Target, a glyoxalase: MILETYVRVFVDPGVLDRTIDFYRSLLSGVVSLRFAYPQQELELAAVSSEKLSVLIIAGTAEKRVPFEATRLTIKVDNLETMIAALLNGSADQLEPIQTTPVGRKTRFRHADGTVVEYVDHVDPRSTVPQSS

Starting binder, a nanobody: EVQLVESGGGLVQPGGSLTLSCAASGFTFRYFVMAWYRQAPGKKRELVAGISTRGGTKYADSVKGRFTISRDNAKNSVYLQMNSLRAEDTAVYYCAAVSELLQPSDDDLFYWGQGTLVTVSS

Structure prediction before any mutation:
């Protein structure tokens, strides 16, 4: 089962704050994550809501390119079940399952070319900790 | 500059307890997954415990019920309470920080501390 979906949104530097404000209002959401990633020269923020979340990646076009291929991050309750369904649907696994300190992840290219990161996670929902 | 500084290691007898601490600076602490890893002589580094930005925890099977990871976002610190210590827990323990949503490569995305030695012996 899909538990949460993050749509990736890419913006120029200096636009991050107003992009956060736009998605907070549009989604009635909260900022669930925000940090600078200086090694990659990026600034990241997530706006989470009950129905949809966005991951905003701010940086120059040059610095965003390595991350733009992945369109979505999808949290699932059972990674193996999702992998089986993806392989049955002719999706290609781009890397083996990787362990993280709080879960596991892998990426697939769907038959239509869409690249999606699939994760399981110790937090079954990562939407708003408080009601919006 | 990112820094992770571990403390609290030392010599302890089997059955004893230790608390490890890690003080973080140079990044927005509350937005990072924090973890403890350990490496015993001749072994590969292994995950001991992880804690998400929302407080969710994951433990290696070998430490479940004995170790507790916690974080204090106000102090930019993560802790590992280690109880009922055994000889096989002897290792260098490392604090680590990682983003949970942007991981093209583990080496490129992890910040690591220098480690603190825990020795469990009679």
């Amino acid at each position: 089962m899909i538990l949460e979906t993050y749509v990736r949104v890419f913006v120029d530097p200096g636009v991050l704050d107003r992009t956060i404000d736009f998605y907070r209002s549009l989604l009635s959401g909260v900022v669930s994550l925000r940090f600078a990633y200086p090694q990659q020269e990026l600034e990241l923020a997530a706006v989470s809501s009950e129905k949809l979340s966005v991951l905003i990646i701010a940086g120059t076009a040059e610095k965003r390119v390595p991350f733009e291929a992945t369109r979505l991050t999808i949290k699932v309750d059972n990674l193996e079940t999702m992998i089986a369904a993806l392989l049955n649907g002719s999706a290609d696994q781009l890397e083996p399952i990787q362990t993280t300190p709080v879960g596991r992840k892998t990426r697939f290219r769907h038959a239509d070319g869409t690249v999606v990161e699939y994760v399981d996670h110790v937090d079954p929902r990562s939407t708003v900790p408080q009601s919006s | 500059e990112v820094q992770l500084v571990e403390s609290g290691g030392g010599l302890v007898q089997p059955g004893g307890s230790l608390t490890l601490s890690c003080a973080a600076s140079g990044f927005t602490f509350r937005y990072f997954v924090m973890a403890w890893y350990r490496q015993a002589p001749g072994k590969k580094r292994e995950l001991v415990a992880g804690i998400s930005t929302r407080g969710g925890t994951k433990y290696a099977d070998s430490v479940k019920g004995r170790f507790t990871i916690s974080r204090d976002n106000a102090k930019n610190s993560v802790y590992l309470q280690m109880n009922s210590l055994r000889a096989e827990d002897t290792a260098v323990y490392y604090c680590a920080a990682v983003s949970e949503l942007l991981q093209p490569s583990d080496d490129d995305l992890f910040y690591w501390g220098q480690g603190t030695l825990v020795t469990v012996s009679s």

The site includes a largely hydrophobic patch around the target's Leu33, Phe35, Tyr37 and Leu44, a loop carrying Pro101 and Val102, and a more polar stretch from His121 onward. Numbering is sequential along each chain and follows no antibody scheme. All structures and binding effects here, however plausible, are computed rather than measured.

Q: Is the S52V design, altered in CDR2, a better binder than the starting nanobody?

A: No, it is predicted to be far poorer. The binder's Ser52 rests against target Val102 and hydrogen-bonds to Asp123. Valine is bulkier and has no hydroxyl, so it may fit badly here, but the design yields no reliable pose to confirm this. Ser52 stays.

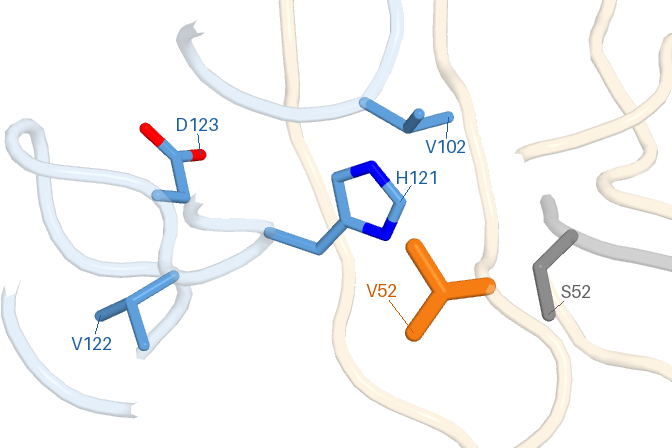
S52V, with the old side chain in gray, the new one in orange, and target Val102, His121, Val122 and Asp123 in blue. Here and below, any dashes link polar atoms that lie close in one sampled model; the text follows the consensus of the predictions, so the two can differ.

Q: Is binding lower or higher after R54T, also in CDR2?

A: Much lower, by prediction. The binder's Arg54 lies against target Ser126, which a short, branched threonine may be unable to reach. The complex cannot be modelled with confidence, so the cause is uncertain. Arg54 stays.

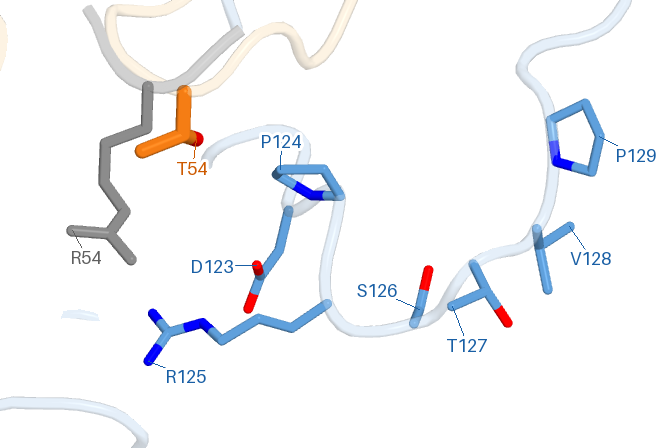
R54T beside the target stretch from Asp123 to Pro129.

Q: Is the CDR3 replacement S99P expected to keep, gain or lose binding?

A: It is expected to gain binding. Serine touches only target Phe35, whereas proline meets both Phe35 and Tyr37. Its nonpolar ring plausibly suits these aromatic side chains and may stiffen the loop. The gain comes even though binder Ser52 loses its hydrogen bond to target Asp123. This becomes the best design so far.

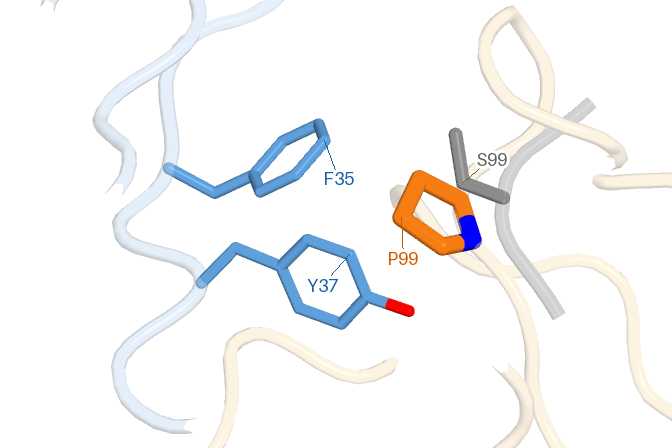
S99P with target Phe35 and Tyr37.

Q: Does G56W in CDR2 make a better binder than the best design so far?

A: No, they are predicted to be on par. Glycine only grazes target Val122, while tryptophan lies along Val122, Asp123 and Pro124 and hydrogen-bonds to Asp123. Covering more of this loop apparently adds little, and Gly56 stays.

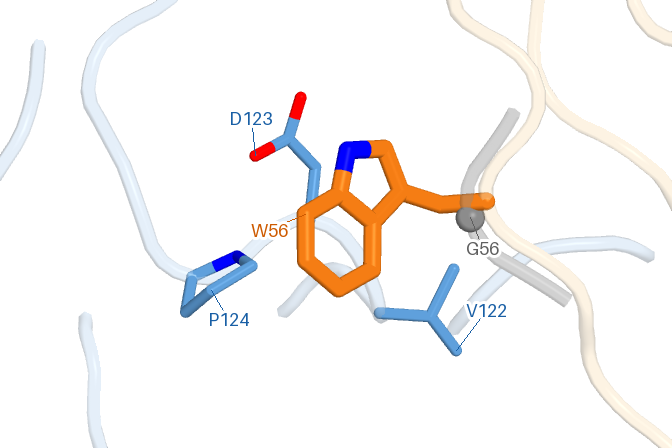
G56W with target Val122, Asp123 and Pro124.

Q: Is binding lower or higher after Y31N in CDR1?

A: Neither; predicted binding is essentially the same. Asparagine retains the tyrosine's contacts with target Leu33 and Phe35 and adds a hydrogen bond to the Arg34 backbone. That bond may offset the loss of the aromatic ring. The replacement is not carried forward.

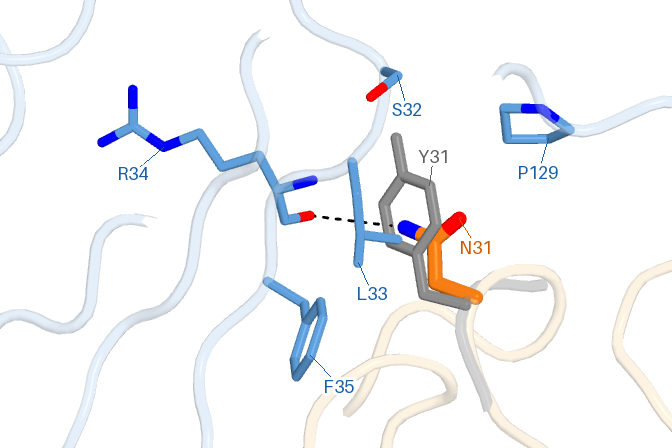
Y31N beside target Leu33, Arg34 and Phe35.

Q: Should V33W in CDR1 keep, gain or lose binding?

A: It is expected to lose binding. The binder's Val33 sits against both Pro101 and Val102 of the target. Tryptophan keeps Val102 and reaches His121 but gives up Pro101, suggesting that a compact side chain fits this loop better. Val33 stays.

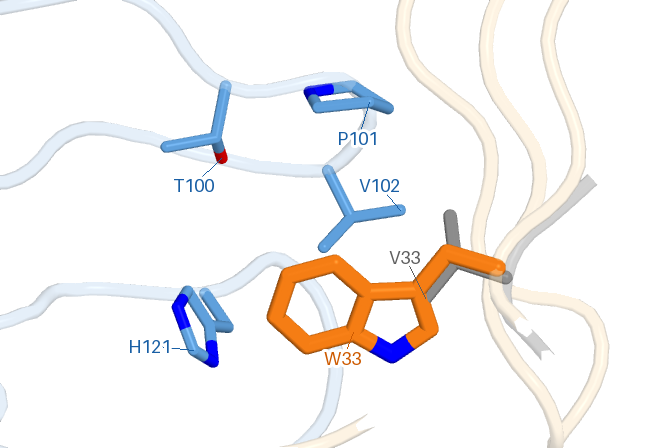
V33W with target Pro101, Val102 and His121.

Q: Is the P99R design a better binder than the best design so far?

A: No, it is predicted to be far poorer. The replacement puts a long, charged side chain where proline meets target Phe35 and Tyr37. A mismatch with that hydrophobic surface is plausible, although no trustworthy pose emerges. Pro99 stays.

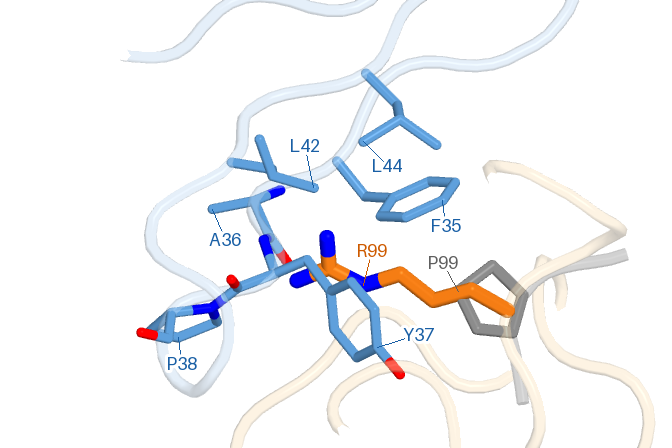
P99R laid onto the earlier design's pose, near target Phe35, Tyr37 and Leu44.

Q: Is binding lower or higher after Y111S, at the end of CDR3?

A: Higher, in the prediction. Tyrosine leans on target Tyr37 and Gln39; serine leaves Tyr37 but stays against Gln39 and hydrogen-bonds to it. The binder's Val2 and Phe27 now reach target Pro38, and its Phe32 regains target Tyr37. The smaller side chain may let these neighbours settle closer. The best design so far now carries S99P and Y111S.

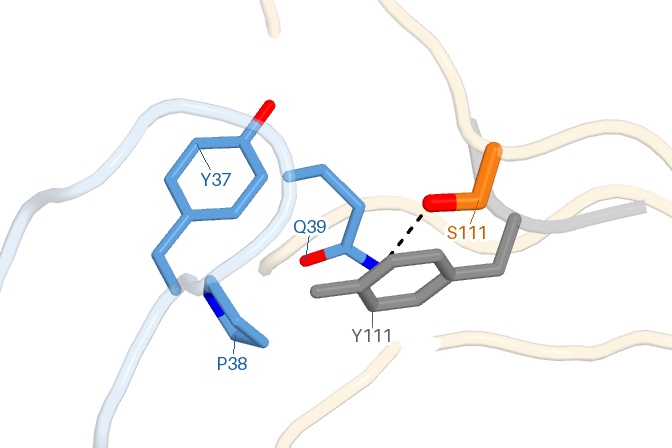
Y111S with target Tyr37, Pro38 and Gln39.

Q: Is T28V in CDR1 likely to keep, gain or lose binding?

A: It is predicted to lose binding. Valine makes fuller contact with target Phe35, which threonine only brushes. Elsewhere, however, binder Lys58 leaves target Pro101, and binder Glu100 loses its hydrogen bond to target His121. Those losses may outweigh the local gain. Thr28 stays.

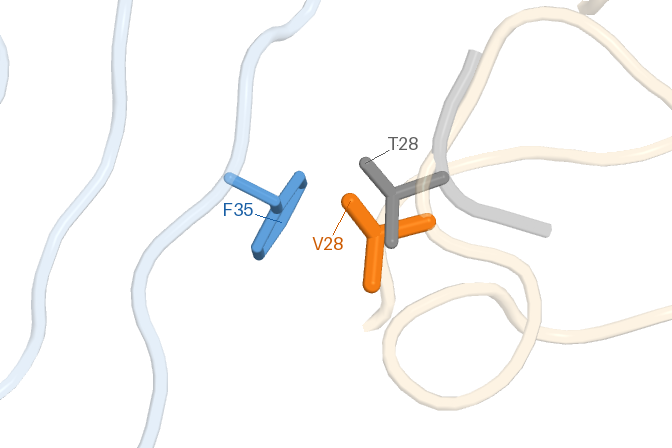
T28V beside target Phe35.

Q: Does K58N in CDR2 give a better binder than the best design so far?

A: No, their computed binding is on par. Lysine hydrogen-bonds to the target backbone at Thr100 and Gly103, and asparagine does so at Thr100 and Pro101. Both touch Val102. Donating hydrogen bonds to this loop seems to matter more than carrying a charge. Lys58 stays.

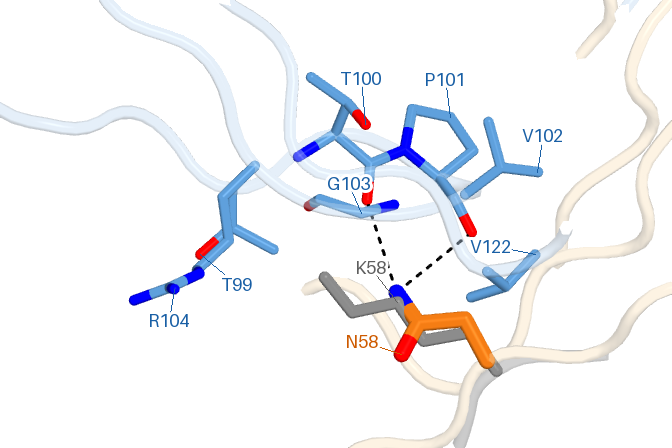
K58N beside target Thr100, Pro101, Val102 and Gly103.

Q: Is binding lower or higher after P99S, which restores the starting residue?

A: Predicted binding is much lower. Proline by now contacts target Phe35, Tyr37 and Leu44, while serine scarcely reaches Phe35. The pose shifts, separating binder Val2 and Phe27 from target Pro38, and binder Phe32 from target Tyr37. New salt bridges to target Glu4 and Lys75 do not compensate. Pro99 stays, and appears to help position the wider interface.

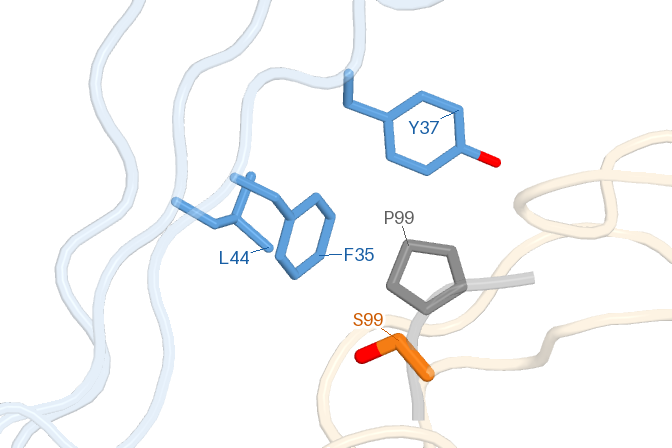
P99S with target Phe35, Tyr37 and Leu44.

Q: Is L101I in CDR3 expected to keep, gain or lose binding?

A: It is expected to gain binding. Leucine contacts target Tyr6, Leu33 and Leu55. Isoleucine gives up Leu33 but adds Phe35, Thr127 and Val128, so branching nearer the backbone may suit this mostly nonpolar pocket. Binder Arg54 also gains a hydrogen bond to the backbone of target Ser126, though it approaches the similarly charged Arg125. L101I joins S99P and Y111S in the best design so far.

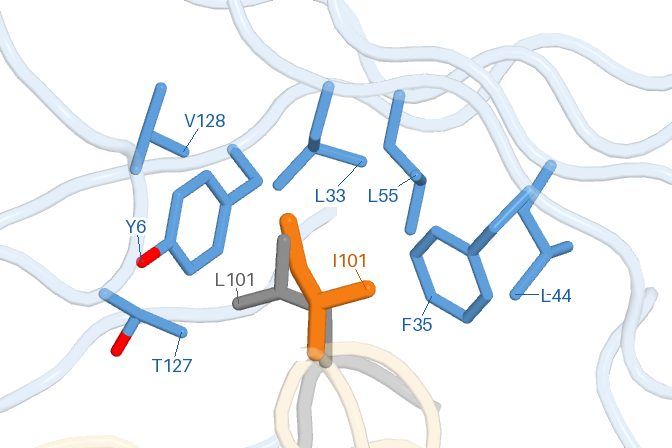
L101I among target Tyr6, Leu33, Phe35, Leu55, Thr127 and Val128.

Q: Is the P99W design, altered in CDR3, a better binder than the best design so far?

A: No, it is predicted to be far poorer. Of proline's three target partners, Phe35, Tyr37 and Leu44, tryptophan keeps only Phe35. Binder Val2 and Phe27 also come away from target Pro38, and binder Tyr31 from target Phe35. Since serine and arginine fare poorly here too, the position seems to need proline's compact shape or rigid backbone, and hydrophobicity alone appears insufficient. Pro99 stays.

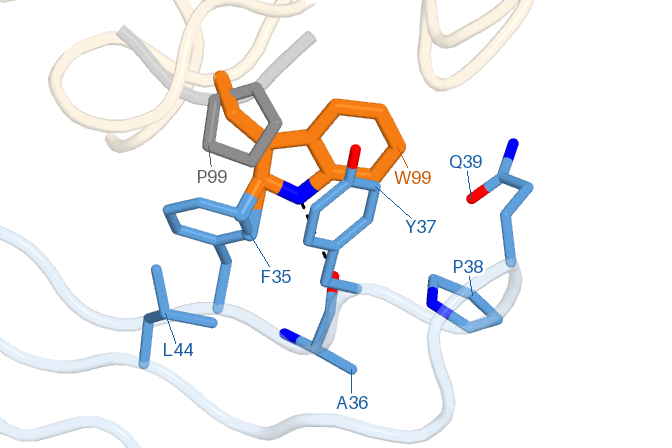
P99W with target Phe35, Tyr37, Pro38 and Leu44.

Q: Is binding lower or higher after T57L in CDR2?

A: Predicted binding is lower. Both residues merely skim target Val122, with leucine also brushing Pro129 and Gln130. The effect may be indirect, since binder Arg54 loses its contact with target Arg125 and its bond to the Ser126 backbone. Thr57 stays.

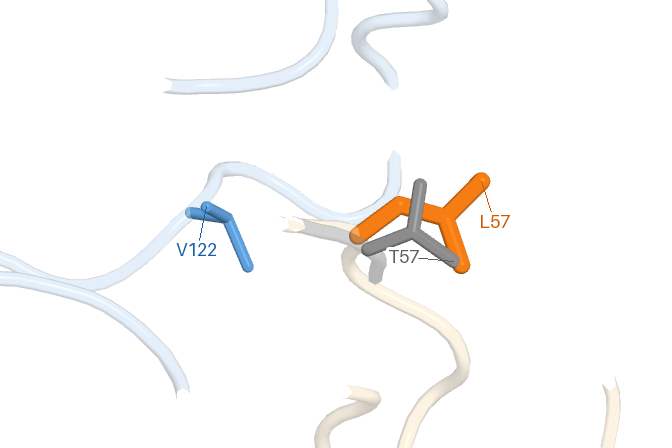
T57L beside target Val122.

Q: Should F110Y in CDR3 keep, gain or lose binding?

A: It is expected to keep it. Either ring rests on target Pro101, which probably explains the tolerance. The tyrosine adds a hydrogen bond through its backbone to target Gln39, while binder Ser105 loses one to target Gln98. Phe110 stays.

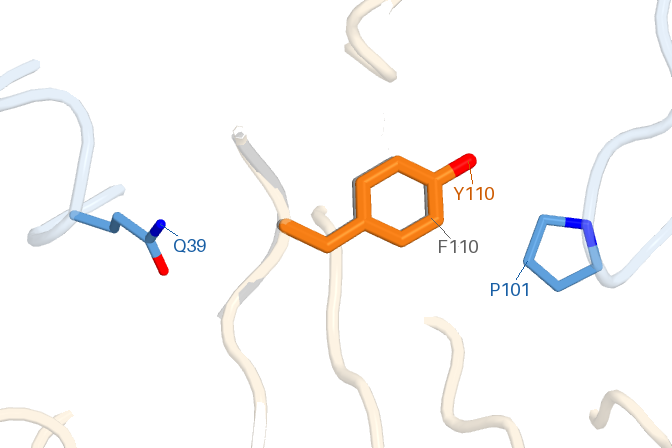
F110Y with target Gln39 and Pro101.

Q: Does P104S in CDR3 make a better binder than the best design so far?

A: No, they are modelled as on par. Proline's contact with target Phe67 disappears, and serine only grazes target Thr100, Pro101 and Lys105. Binder Leu102 trades target Leu55 and Ile57 for Tyr37, and the backbone of binder Asp108 hydrogen-bonds to target Gln40. The changes seem to balance, and Pro104 stays.

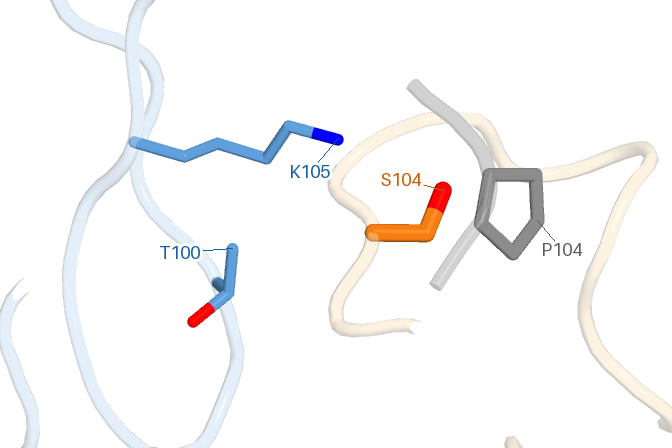
P104S near target Thr100 and Lys105, with the old binder laid onto the new pose.

Q: Is binding lower or higher after P104T, at the same position?

A: Neither; computed binding is essentially the same. Like serine, threonine leaves target Phe67 and makes only glancing contact with Thr100, Pro101 and Lys105. Binder Leu102 again picks up target Tyr37, and the backbone of binder Asp108 again hydrogen-bonds to target Gln40. This part of the loop seems able to exchange one set of contacts for another at little cost. Pro104 stays.

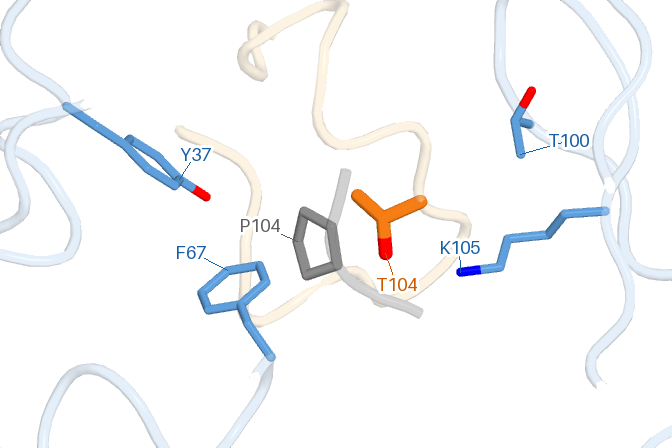
P104T with target Tyr37, Phe67, Thr100 and Lys105.

The best design overall carries S99P, L101I and Y111S: EVQLVESGGGLVQPGGSLTLSCAASGFTFRYFVMAWYRQAPGKKRELVAGISTRGGTKYADSVKGRFTISRDNAKNSVYLQMNSLRAEDTAVYYCAAVPEILQPSDDDLFSWGQGTLVTVSS

It is predicted to bind far better than the starting nanobody, and its interface is modelled with confidence.

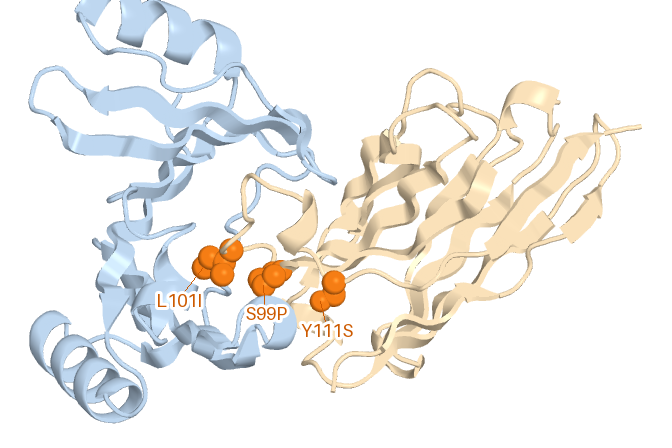
The whole final complex, with the target in pale blue, the binder in pale orange, and the side chains changed by S99P, L101I and Y111S as orange spheres.

Against this target, the predictions favor a CDR3 that fits nonpolar side chains closely to the hydrophobic patch. Proline at binder position 99, against target Phe35, Tyr37 and Leu44, is the clearest preference. Isoleucine is favored over leucine at 101, while binder Leu102 covers target Leu44, Leu55, Ile57 and Phe67. At 111 a small serine is favored over tyrosine, perhaps because it lets binder Val2 and Phe27 reach target Pro38.

Around the target's Pro101 and Val102, the predictions favor a compact valine at binder position 33, and accept either lysine or asparagine as a hydrogen-bond donor at 58 and either phenylalanine or tyrosine at 110. They also favor keeping the binder's Ser52 and Arg54, though the reasons are less clear. Binder positions 31, 56 and 104 tolerate the replacements tried. By prediction, the choices to avoid are serine, arginine or tryptophan at 99, tryptophan at 33, valine at 52, threonine at 54, and the nonpolar replacements T28V and T57L at the edge of the interface.